The target is HypA from Eubacteriales, a maturation factor that helps deliver nickel to hydrogenase. The site spans its N-terminal helix, part of a second helix, and the neighbouring loop and strand.

Target sequence: MHEISVVYDAIRIASENGQKNNIKSINKIFMRIGEFSCINEKSLNFAFDLLKKDTICEDASIIVETIKAKSLCNYCNEEFFIDYTNKICPKCKRHSSNIIGGHEILVWKIEGE

Starting antibody Fv: VH: QVQLVQSGAEVKKPGASVKVSCKASGYTFTNRFINWMRQAPGQGLEWMGWILVGVGETTYADKFQGRVTFTLDTSISTAYMELSRLRSDDTAVYYCARLYLGGYFTNILDIWGQGTLVTVSS VL: DVVMTQSPLSLPVTLGQPASISCRSSQSSSQGDGWITLHWYLQKPGQSPQLLIYEISNRFSGVPDRFSGSGSGTDFTLKISRVEAEDVGVYYCMQSRGLLYTFGQGTKLEIK

Predicted complex (target, then binder):
């Protein structure tokens, strides 16, 4: 399951940073997850609750910020937001396949004590 | 007190299936993955895959995809590995091992079963 | 697929002398595949494998300090400063890449 691998890495990253900073318990793991990442947030949280047990993340929650997908029009050189159903440049009305955002999966902040 | 106890040795003919059991005791919630390995006579260890006990999710190494199945009976704390369409080169000692993920997320196979010899011969 | 190559495959050693075992990964670590690290196991004659060194250089509980691990990138080494009779067996490196594992071929250590 894709979410299991994502959660595994999130806990590993949080645990490494916690160790380096002498944190004994992590309370929050902040993630940025793109719309095109194919991550289901409910499945992510389920996998997290399962894998965090007996780790320094045992009492933690994942805080997700969803990142909108964007494309860069190769003809107009403009960025615009897209979704799965509409990738048409609003200026030139051409289909854009130059996706420049929306696939992010990253841990950007942890909080703990 | 933490241990994994496997079922006894088996002798099988080519084309048959074998099901090896792995009973866990002495731990509760510290590790939920069971990994399976095998070791052919005079050869090295080979990873076969894992099962996530709480969910039943599995991952199989490519070599074994389509012939191996991992299952669970959580009421008796037992994991199973079934290998089908046996060939003579499946003769090996099969091991189960616990994945430990505690503390600062240490990723180790810390407790191993005693091994189960499966002999495939005509 | 990742291949872990151990050297030597057979290591006869005089009692009390040092021993060194190399492990090399066919793939450099990297890029979004999860955390890659390396572990060492010993399988004594007639026994299941037992963990010696985890995450490159950390001795597991009960492992004597004559065992040490080192390395980075694709090249890793297990050293025994003074071989004892009880050190006989087959040594395996194992790469972990997230929850995926790959063993080396093994190095058989014997007393001359």
């Amino acid at each position: 399951m894709h979410e299991i691998s994502v959660v595994y890495d999130a806990i590993r990253i949080a645990s490494e940073n916690g160790q380096k900073n002498n944190i004994k318990s992590i309370n929050k793991i902040f993630m940025r997850i793109g719309e095109f990442s194919c991550i289901n947030e409910k499945s992510l949280n389920f996998a997290f609750d399962l894998l965090k047990k007996d780790t320094i993340c045992e009492d933690a929650s994942i805080i997700v910020e969803t990142i909108k997908a964007k494309s860069l029009c190769n003809y107009c050189n403009e960025e615009f937001f897209i979704d799965y159903t509409n990738k048409i440049c609003p200026k030139c009305k051409r289909h854009s396949s130059n996706i420049i955002g929306g696939h992010e999966i990253l841990v950007w902040k942890i909080e703990g004590e | 007190q933490v241990q994994l106890v496997q079922s006894g040795a088996e002798v099988k003919k080519p084309g048959a299936s074998v099901k090896v059991s792995c009973k866990a005791s002495g731990y509760t919630f510290t590790n939920r993955f069971i990994n399976w390995m095998r070791q052919a006579p005079g050869q090295g260890l080979e990873w076969m895959g894992w099962i996530l006990v709480g969910v039943g999710e599995t991952t199989y190494a490519d070599k074994f995809q389509g012939r191996v199945t991992f299952t669970l009976d959580t009421s008796i704390s037992t994991a199973y590995m079934e290998l089908s369409r046996l060939r003579s080169d499946d003769t090996a000692v099969y091991y189960c091992a616990r994945l430990y993920l505690g503390g600062y997320f240490t990723n180790i196979l810390d407790i191993w079963g005693q091994g189960t010899l499966v002999t495939v011969s005509s | 697929d990742v291949v872990m190559t151990q050297s030597p495959l057979s290591l006869p050693v005089t009692l009390g002398q040092p021993a060194s075992i190399s492990c090399r990964s066919s793939q450099s670590s990297s890029q979004g595949d999860g955390w890659i690290t390396l572990h060492w196991y010993l399988q004594k004659p007639g026994q299941s494998p037992q963990l010696l060194i985890y995450e490159i250089s950390n001795r597991f509980s009960g492992v004597p300090d004559r065992f040490s691990g080192s390395g980075s990138g694709t090249d890793f080494t297990l050293k025994i400063s003074r071989v004892e009779a009880e050190d006989v067996g087959v040594y395996y490196c194992m790469q972990s890449r997230g929850l995926l594992y790959t063993f080396g071929q093994g190095t058989k250590l014997e007393i001359k």

Numbering runs sequentially along each chain. I label antibody residues heavy or light, and unlabelled residues belong to the target. All structures and binding effects here are computed, not measured.

In the starting model, heavy Phe105 of CDR-H3 lies against Tyr8, Ile11, Arg12 and Thr55, while heavy Tyr104 rests on Gln19 and Ile56. Heavy Phe33 and heavy Leu52 cover Leu51 and Ile4 respectively. Light Trp35 meets Arg12, and light Leu99 meets Tyr8.

## Round 1: heavy F29Q

My guess from the modelling is that heavy F29Q greatly weakens binding relative to the start. This CDR-H1 phenylalanine has no lasting contact with the target, and the variant cannot be placed reliably, so contacts don't explain the result. A phenylalanine here usually tucks into the antibody to support the loop, a job polar glutamine probably does poorly. The start remains the running best.

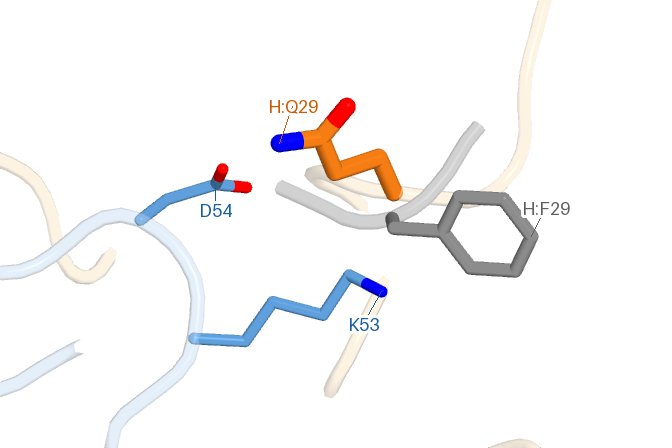
Heavy F29Q is overlaid on the earlier pose near Lys53 and Asp54, with the old side chain gray, the new one orange and target residues blue. Dashes in these pictures mark polar contacts in a single prediction; some don't hold up in repeat predictions, and the text doesn't count them.

## Round 2: heavy G102N

Once heavy G102N is made, the antibody is predicted to grip far more loosely than the running best. The CDR-H3 glycine only grazes Asp54 and Thr55, and with asparagine no convincing complex emerges. Glycine fits tight spaces and unusual backbone angles, either of which may matter here, and it stays.

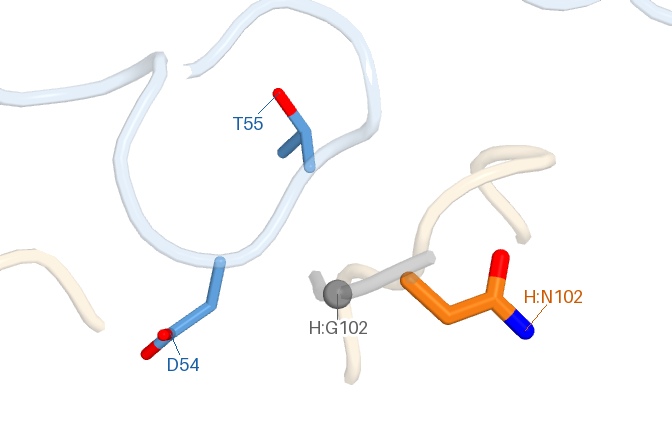
Heavy G102N is shown beside Asp54 and Thr55.

## Round 3: heavy G103R

Assessed for binding to the target, the heavy G103R variant is predicted to be stronger than the running best. The glycine makes backbone-to-backbone hydrogen bonds with Asp54 and Ile56. Arginine keeps the Ile56 bond, leans on that residue and reaches the backbone of Lys24 with another hydrogen bond. Its long stem and hydrogen-donating tip seem well suited to a hydrophobic side chain with backbone carbonyls nearby.

Elsewhere, light Trp35 gains contact with Glu16 and a bond from its backbone to Asp9, while heavy Tyr104 loses its bond to the Ile23 backbone. This replacement carries forward.

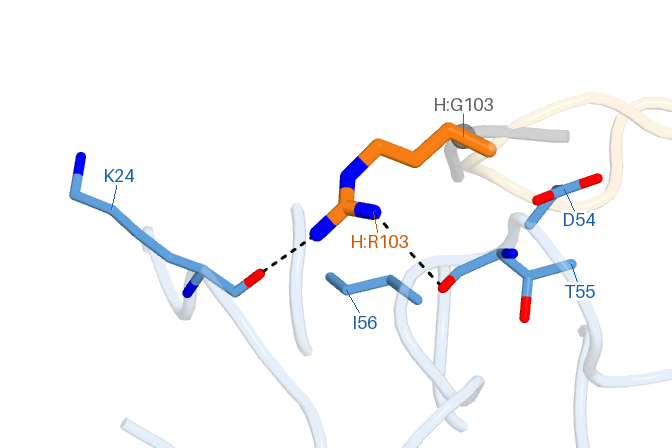
Heavy G103R is shown with Lys24, Asp54, Thr55 and Ile56.

## Round 4: heavy G102V and light G98M

Once heavy G102V and light G98M are made, the modelled interaction is severely undermined. The heavy glycine skims Asp54 and Thr55, and the light one, in CDR-L3, skims Tyr8 and Asp9. The variant has no dependable placement. Crowding is plausible, but the pair doesn't reveal which replacement is responsible. Neither is kept.

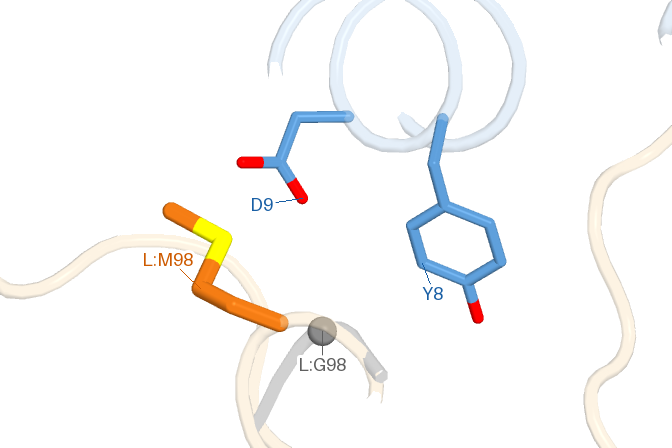
Light G98M is overlaid on the earlier pose beside Tyr8 and Asp9.

## Round 5: light W35H

Predicted binding by the light W35H variant resembles that of the running best. The CDR-L1 tryptophan lies against Arg12 and Glu16 and bonds to Asp9 through its backbone. Histidine retains only the Arg12 contact but adds a hydrogen bond there, which may offset the losses. Tryptophan stays.

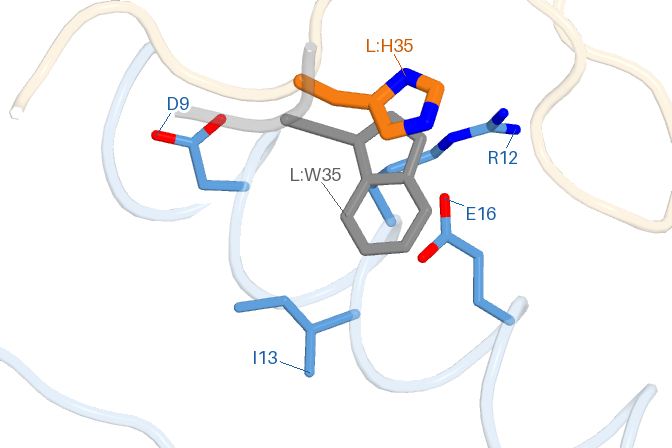
Light W35H is shown with Asp9, Arg12, Ile13 and Glu16.

## Round 6: heavy R103M and light G98V

The prediction for heavy R103M with light G98V: much weaker binding. Methionine cannot make arginine's side-chain hydrogen bond to Lys24, and valine adds branched bulk near Tyr8 and Asp9. Either could hurt, but there is no trustworthy complex to inspect and the effects cannot be separated. Both are dropped.

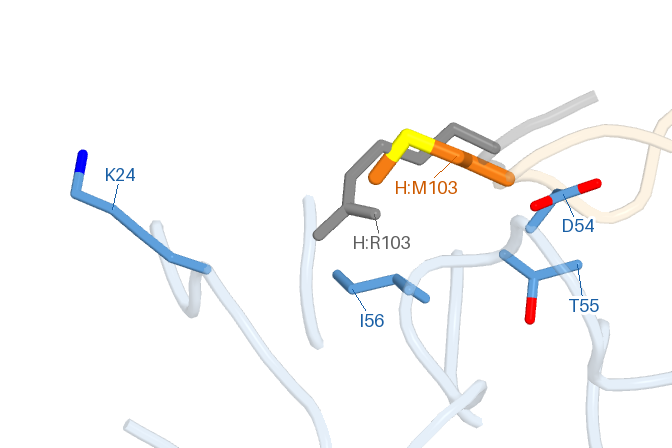
Heavy R103M is overlaid on the earlier pose near Lys24, Asp54, Thr55 and Ile56.

## Round 7: light Y101K

My expectation from the model is that light Y101K strengthens binding. Neither tyrosine nor lysine at this CDR-L3 position touches the target consistently, so contacts offer no explanation. An indirect effect on the neighbouring loops is possible. The lysine joins heavy Arg103 in the running best.

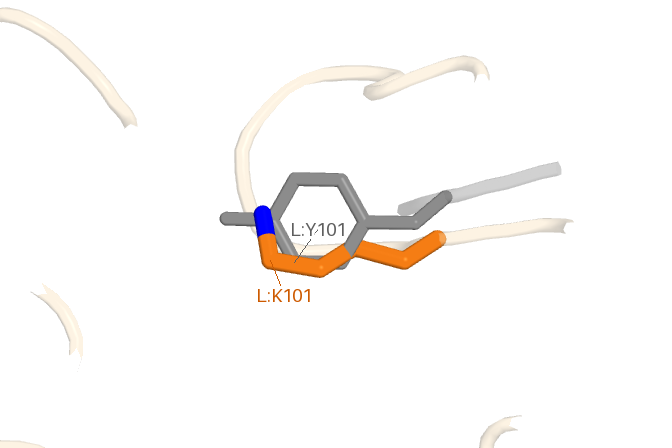
Light Y101K is shown with no target residue close enough to draw.

## Round 8: heavy Y104G

With heavy Y104G, the antibody is expected to hold the target more loosely than the running best. The tyrosine covers Gln19 and Ile56, and at this stage its backbone bonds to Arg12. Glycine merely brushes Gln19. Heavy Arg103 also trades its Ile56 contacts for a backbone bond with Asp54, and heavy Phe105 loses a contact with Leu51. The ring appears to help position its neighbours, and it is retained.

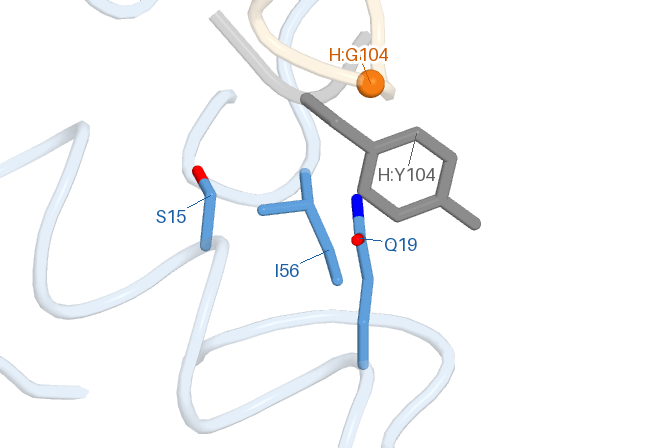
Heavy Y104G is shown with Ser15, Gln19 and Ile56.

## Round 9: light G98Y

In computed binding to the target, the light G98Y variant comes out weaker than the running best. Tyrosine presses against Tyr8 and Asp9, which glycine hardly reaches. However, heavy Phe33 and heavy Leu52 both lose Ile4, and heavy Tyr104 loses its backbone bond to Arg12. Filling one space may lever the antibody away elsewhere. Glycine stays.

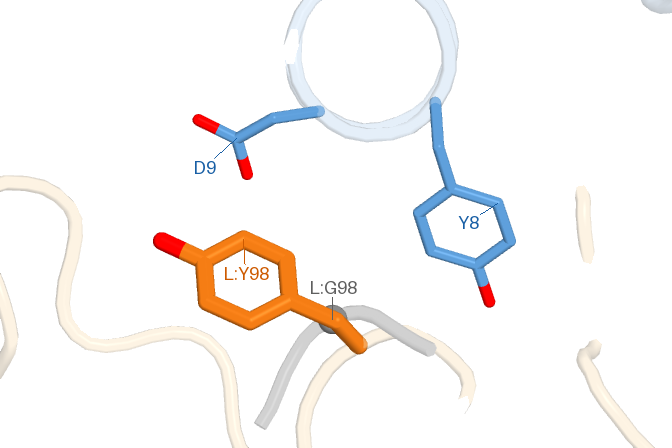
Light G98Y is shown beside Tyr8 and Asp9.

## Round 10: heavy Y104R

Once heavy Y104R is made, the predicted interaction is undermined. Arginine bonds to Gln19 through its backbone but does not reproduce tyrosine's packing against Gln19 and Ile56 or its bond to Arg12. As with glycine here, heavy Arg103 shifts from Ile56 to Asp54 and heavy Phe105 leaves Leu51. Length alone seems a poor substitute for a flat ring, and the replacement is dropped.

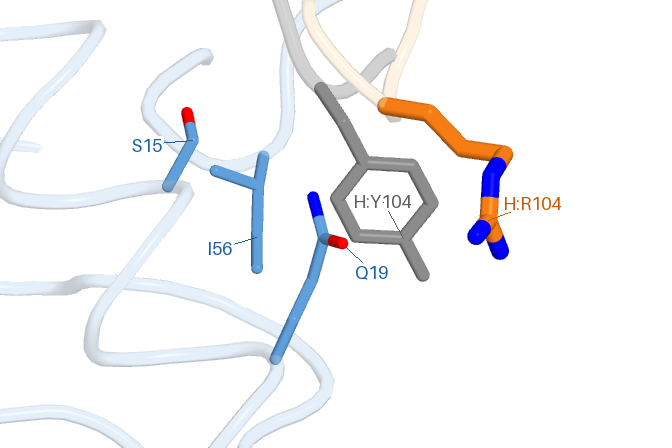
Heavy Y104R is shown with Ser15, Gln19 and Ile56.

## Round 11: light W35G

Modelled binding by the light W35G variant is close to that of the running best. Glycine gives up the Asp9 bond and scarcely meets Arg12. Some CDR-H3 contacts also disappear, while heavy Leu52 picks up Leu50. Together with the histidine result, this suggests the large ring contributes less than its contacts imply. The running best is unchanged.

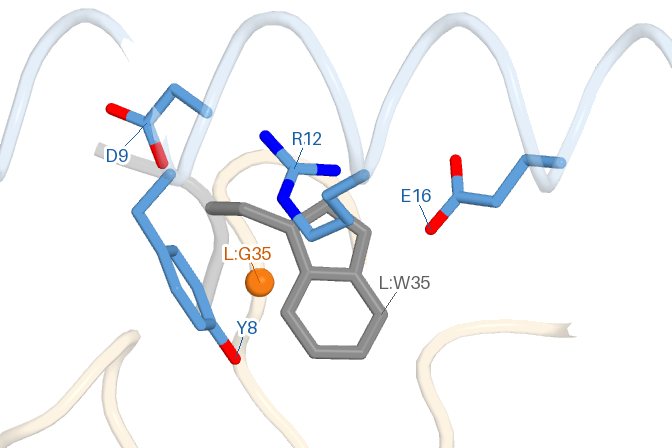
Light W35G is shown with Tyr8, Asp9, Arg12 and Glu16.

## Round 12: heavy L101W and heavy N107P

The prediction for heavy L101W with heavy N107P: stronger binding. In CDR-H3, the old leucine touches Tyr8, whereas tryptophan settles against Leu51. Proline loses asparagine's hydrogen bond to Tyr8 but still lies against that residue. Heavy Leu99 now meets Tyr8 too, while heavy Phe105 releases Leu51 and Thr55.

Broader hydrophobic coverage and a stiffer loop are both reasonable explanations, though neither replacement is tested alone. Both carry forward.

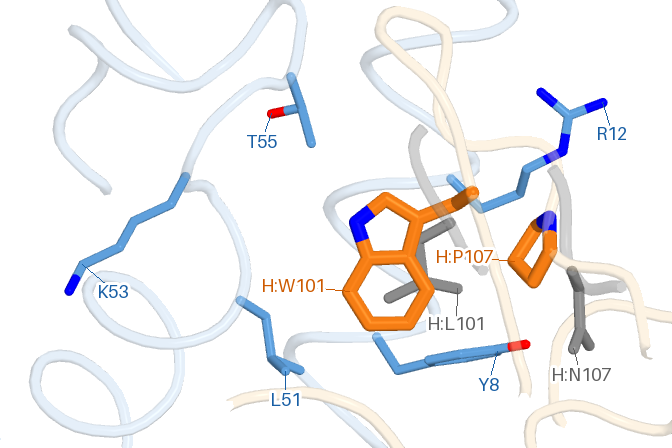
Heavy L101W and heavy N107P are shown with Tyr8, Arg12, Leu51, Lys53 and Thr55.

## Round 13: heavy Y104W

My guess, going by the prediction, is that heavy Y104W leaves binding about the same. Tryptophan covers Gln19 and Ile56 as tyrosine does, and heavy Glu57 gains a bond to the Met1 backbone. Set beside glycine and arginine, this suggests an aromatic face matters more than tyrosine's hydroxyl. Tyrosine stays.

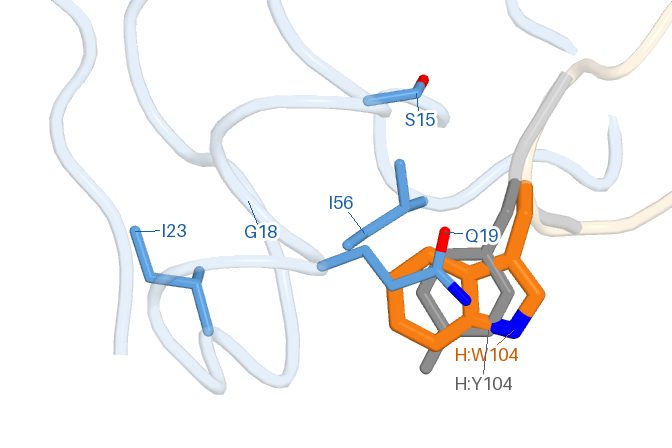
Heavy Y104W is shown with Ser15, Gly18, Gln19, Ile23 and Ile56.

## Round 14: heavy F105Y

Once heavy F105Y is made, the predicted grip is far looser than that of the running best. Phenylalanine nestles among Tyr8, Ile11 and Arg12. Tyrosine instead lies further along the helix against Glu16 and Gln19, hydrogen-bonding to the latter. Despite some new contacts elsewhere, heavy Trp101 loses Leu51, heavy Leu99 loses Tyr8 and heavy Arg103 loses its Lys24 bond. The hydroxyl probably cannot be buried in the original niche, so the loop shifts. Phenylalanine stays.

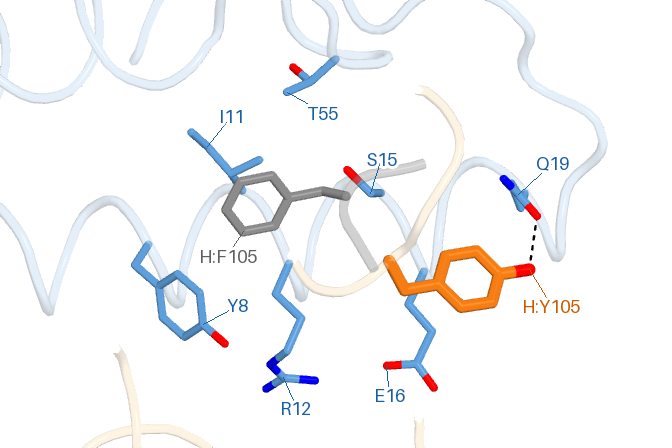
Heavy F105Y is shown with target residues including Tyr8, Ile11, Arg12, Glu16 and Gln19.

## What the predictions favor

The best design is the one from round 12, carrying heavy L101W, heavy G103R, heavy N107P and light Y101K. It is predicted to be far better than the start, with moderate confidence in its interface.

Final sequence: VH: QVQLVQSGAEVKKPGASVKVSCKASGYTFTNRFINWMRQAPGQGLEWMGWILVGVGETTYADKFQGRVTFTLDTSISTAYMELSRLRSDDTAVYYCARLYWGRYFTPILDIWGQGTLVTVSS VL: DVVMTQSPLSLPVTLGQPASISCRSSQSSSQGDGWITLHWYLQKPGQSPQLLIYEISNRFSGVPDRFSGSGSGTDFTLKISRVEAEDVGVYYCMQSRGLLKTFGQGTKLEIK

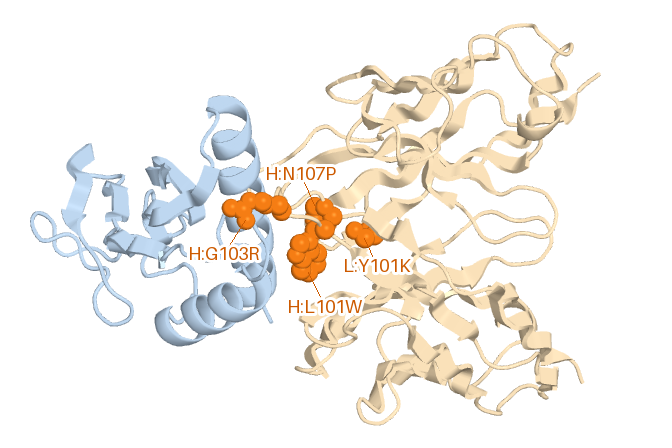
The final complex shows the target in pale blue, the antibody in pale orange and side chains that differ from the start as orange spheres.

The predictions favor an interface centred on CDR-H3. Heavy position 105 suits a nonpolar ring among Tyr8, Ile11 and Arg12, and heavy 104 an aromatic over Gln19 and Ile56. Heavy 103 suits arginine, which in the final model bonds to the backbones of Lys24, Thr55 and Ile56 and forms a salt bridge with Glu58. Heavy Trp101 and heavy Pro107 are favored as a pair, against Leu51 and Tyr8.

Around that core, heavy Phe33 and heavy Leu52 cover the Ile4, Leu50 and Leu51 patch, and light Glu55 pairs with Arg12, though no round tests them. Light Lys101 is favored without steady contact, and light position 35 tolerates smaller residues.

The models argue against enlarging heavy Gly102 or light Gly98, putting glutamine at heavy 29, removing the ring at heavy 104, or adding a hydroxyl to heavy Phe105.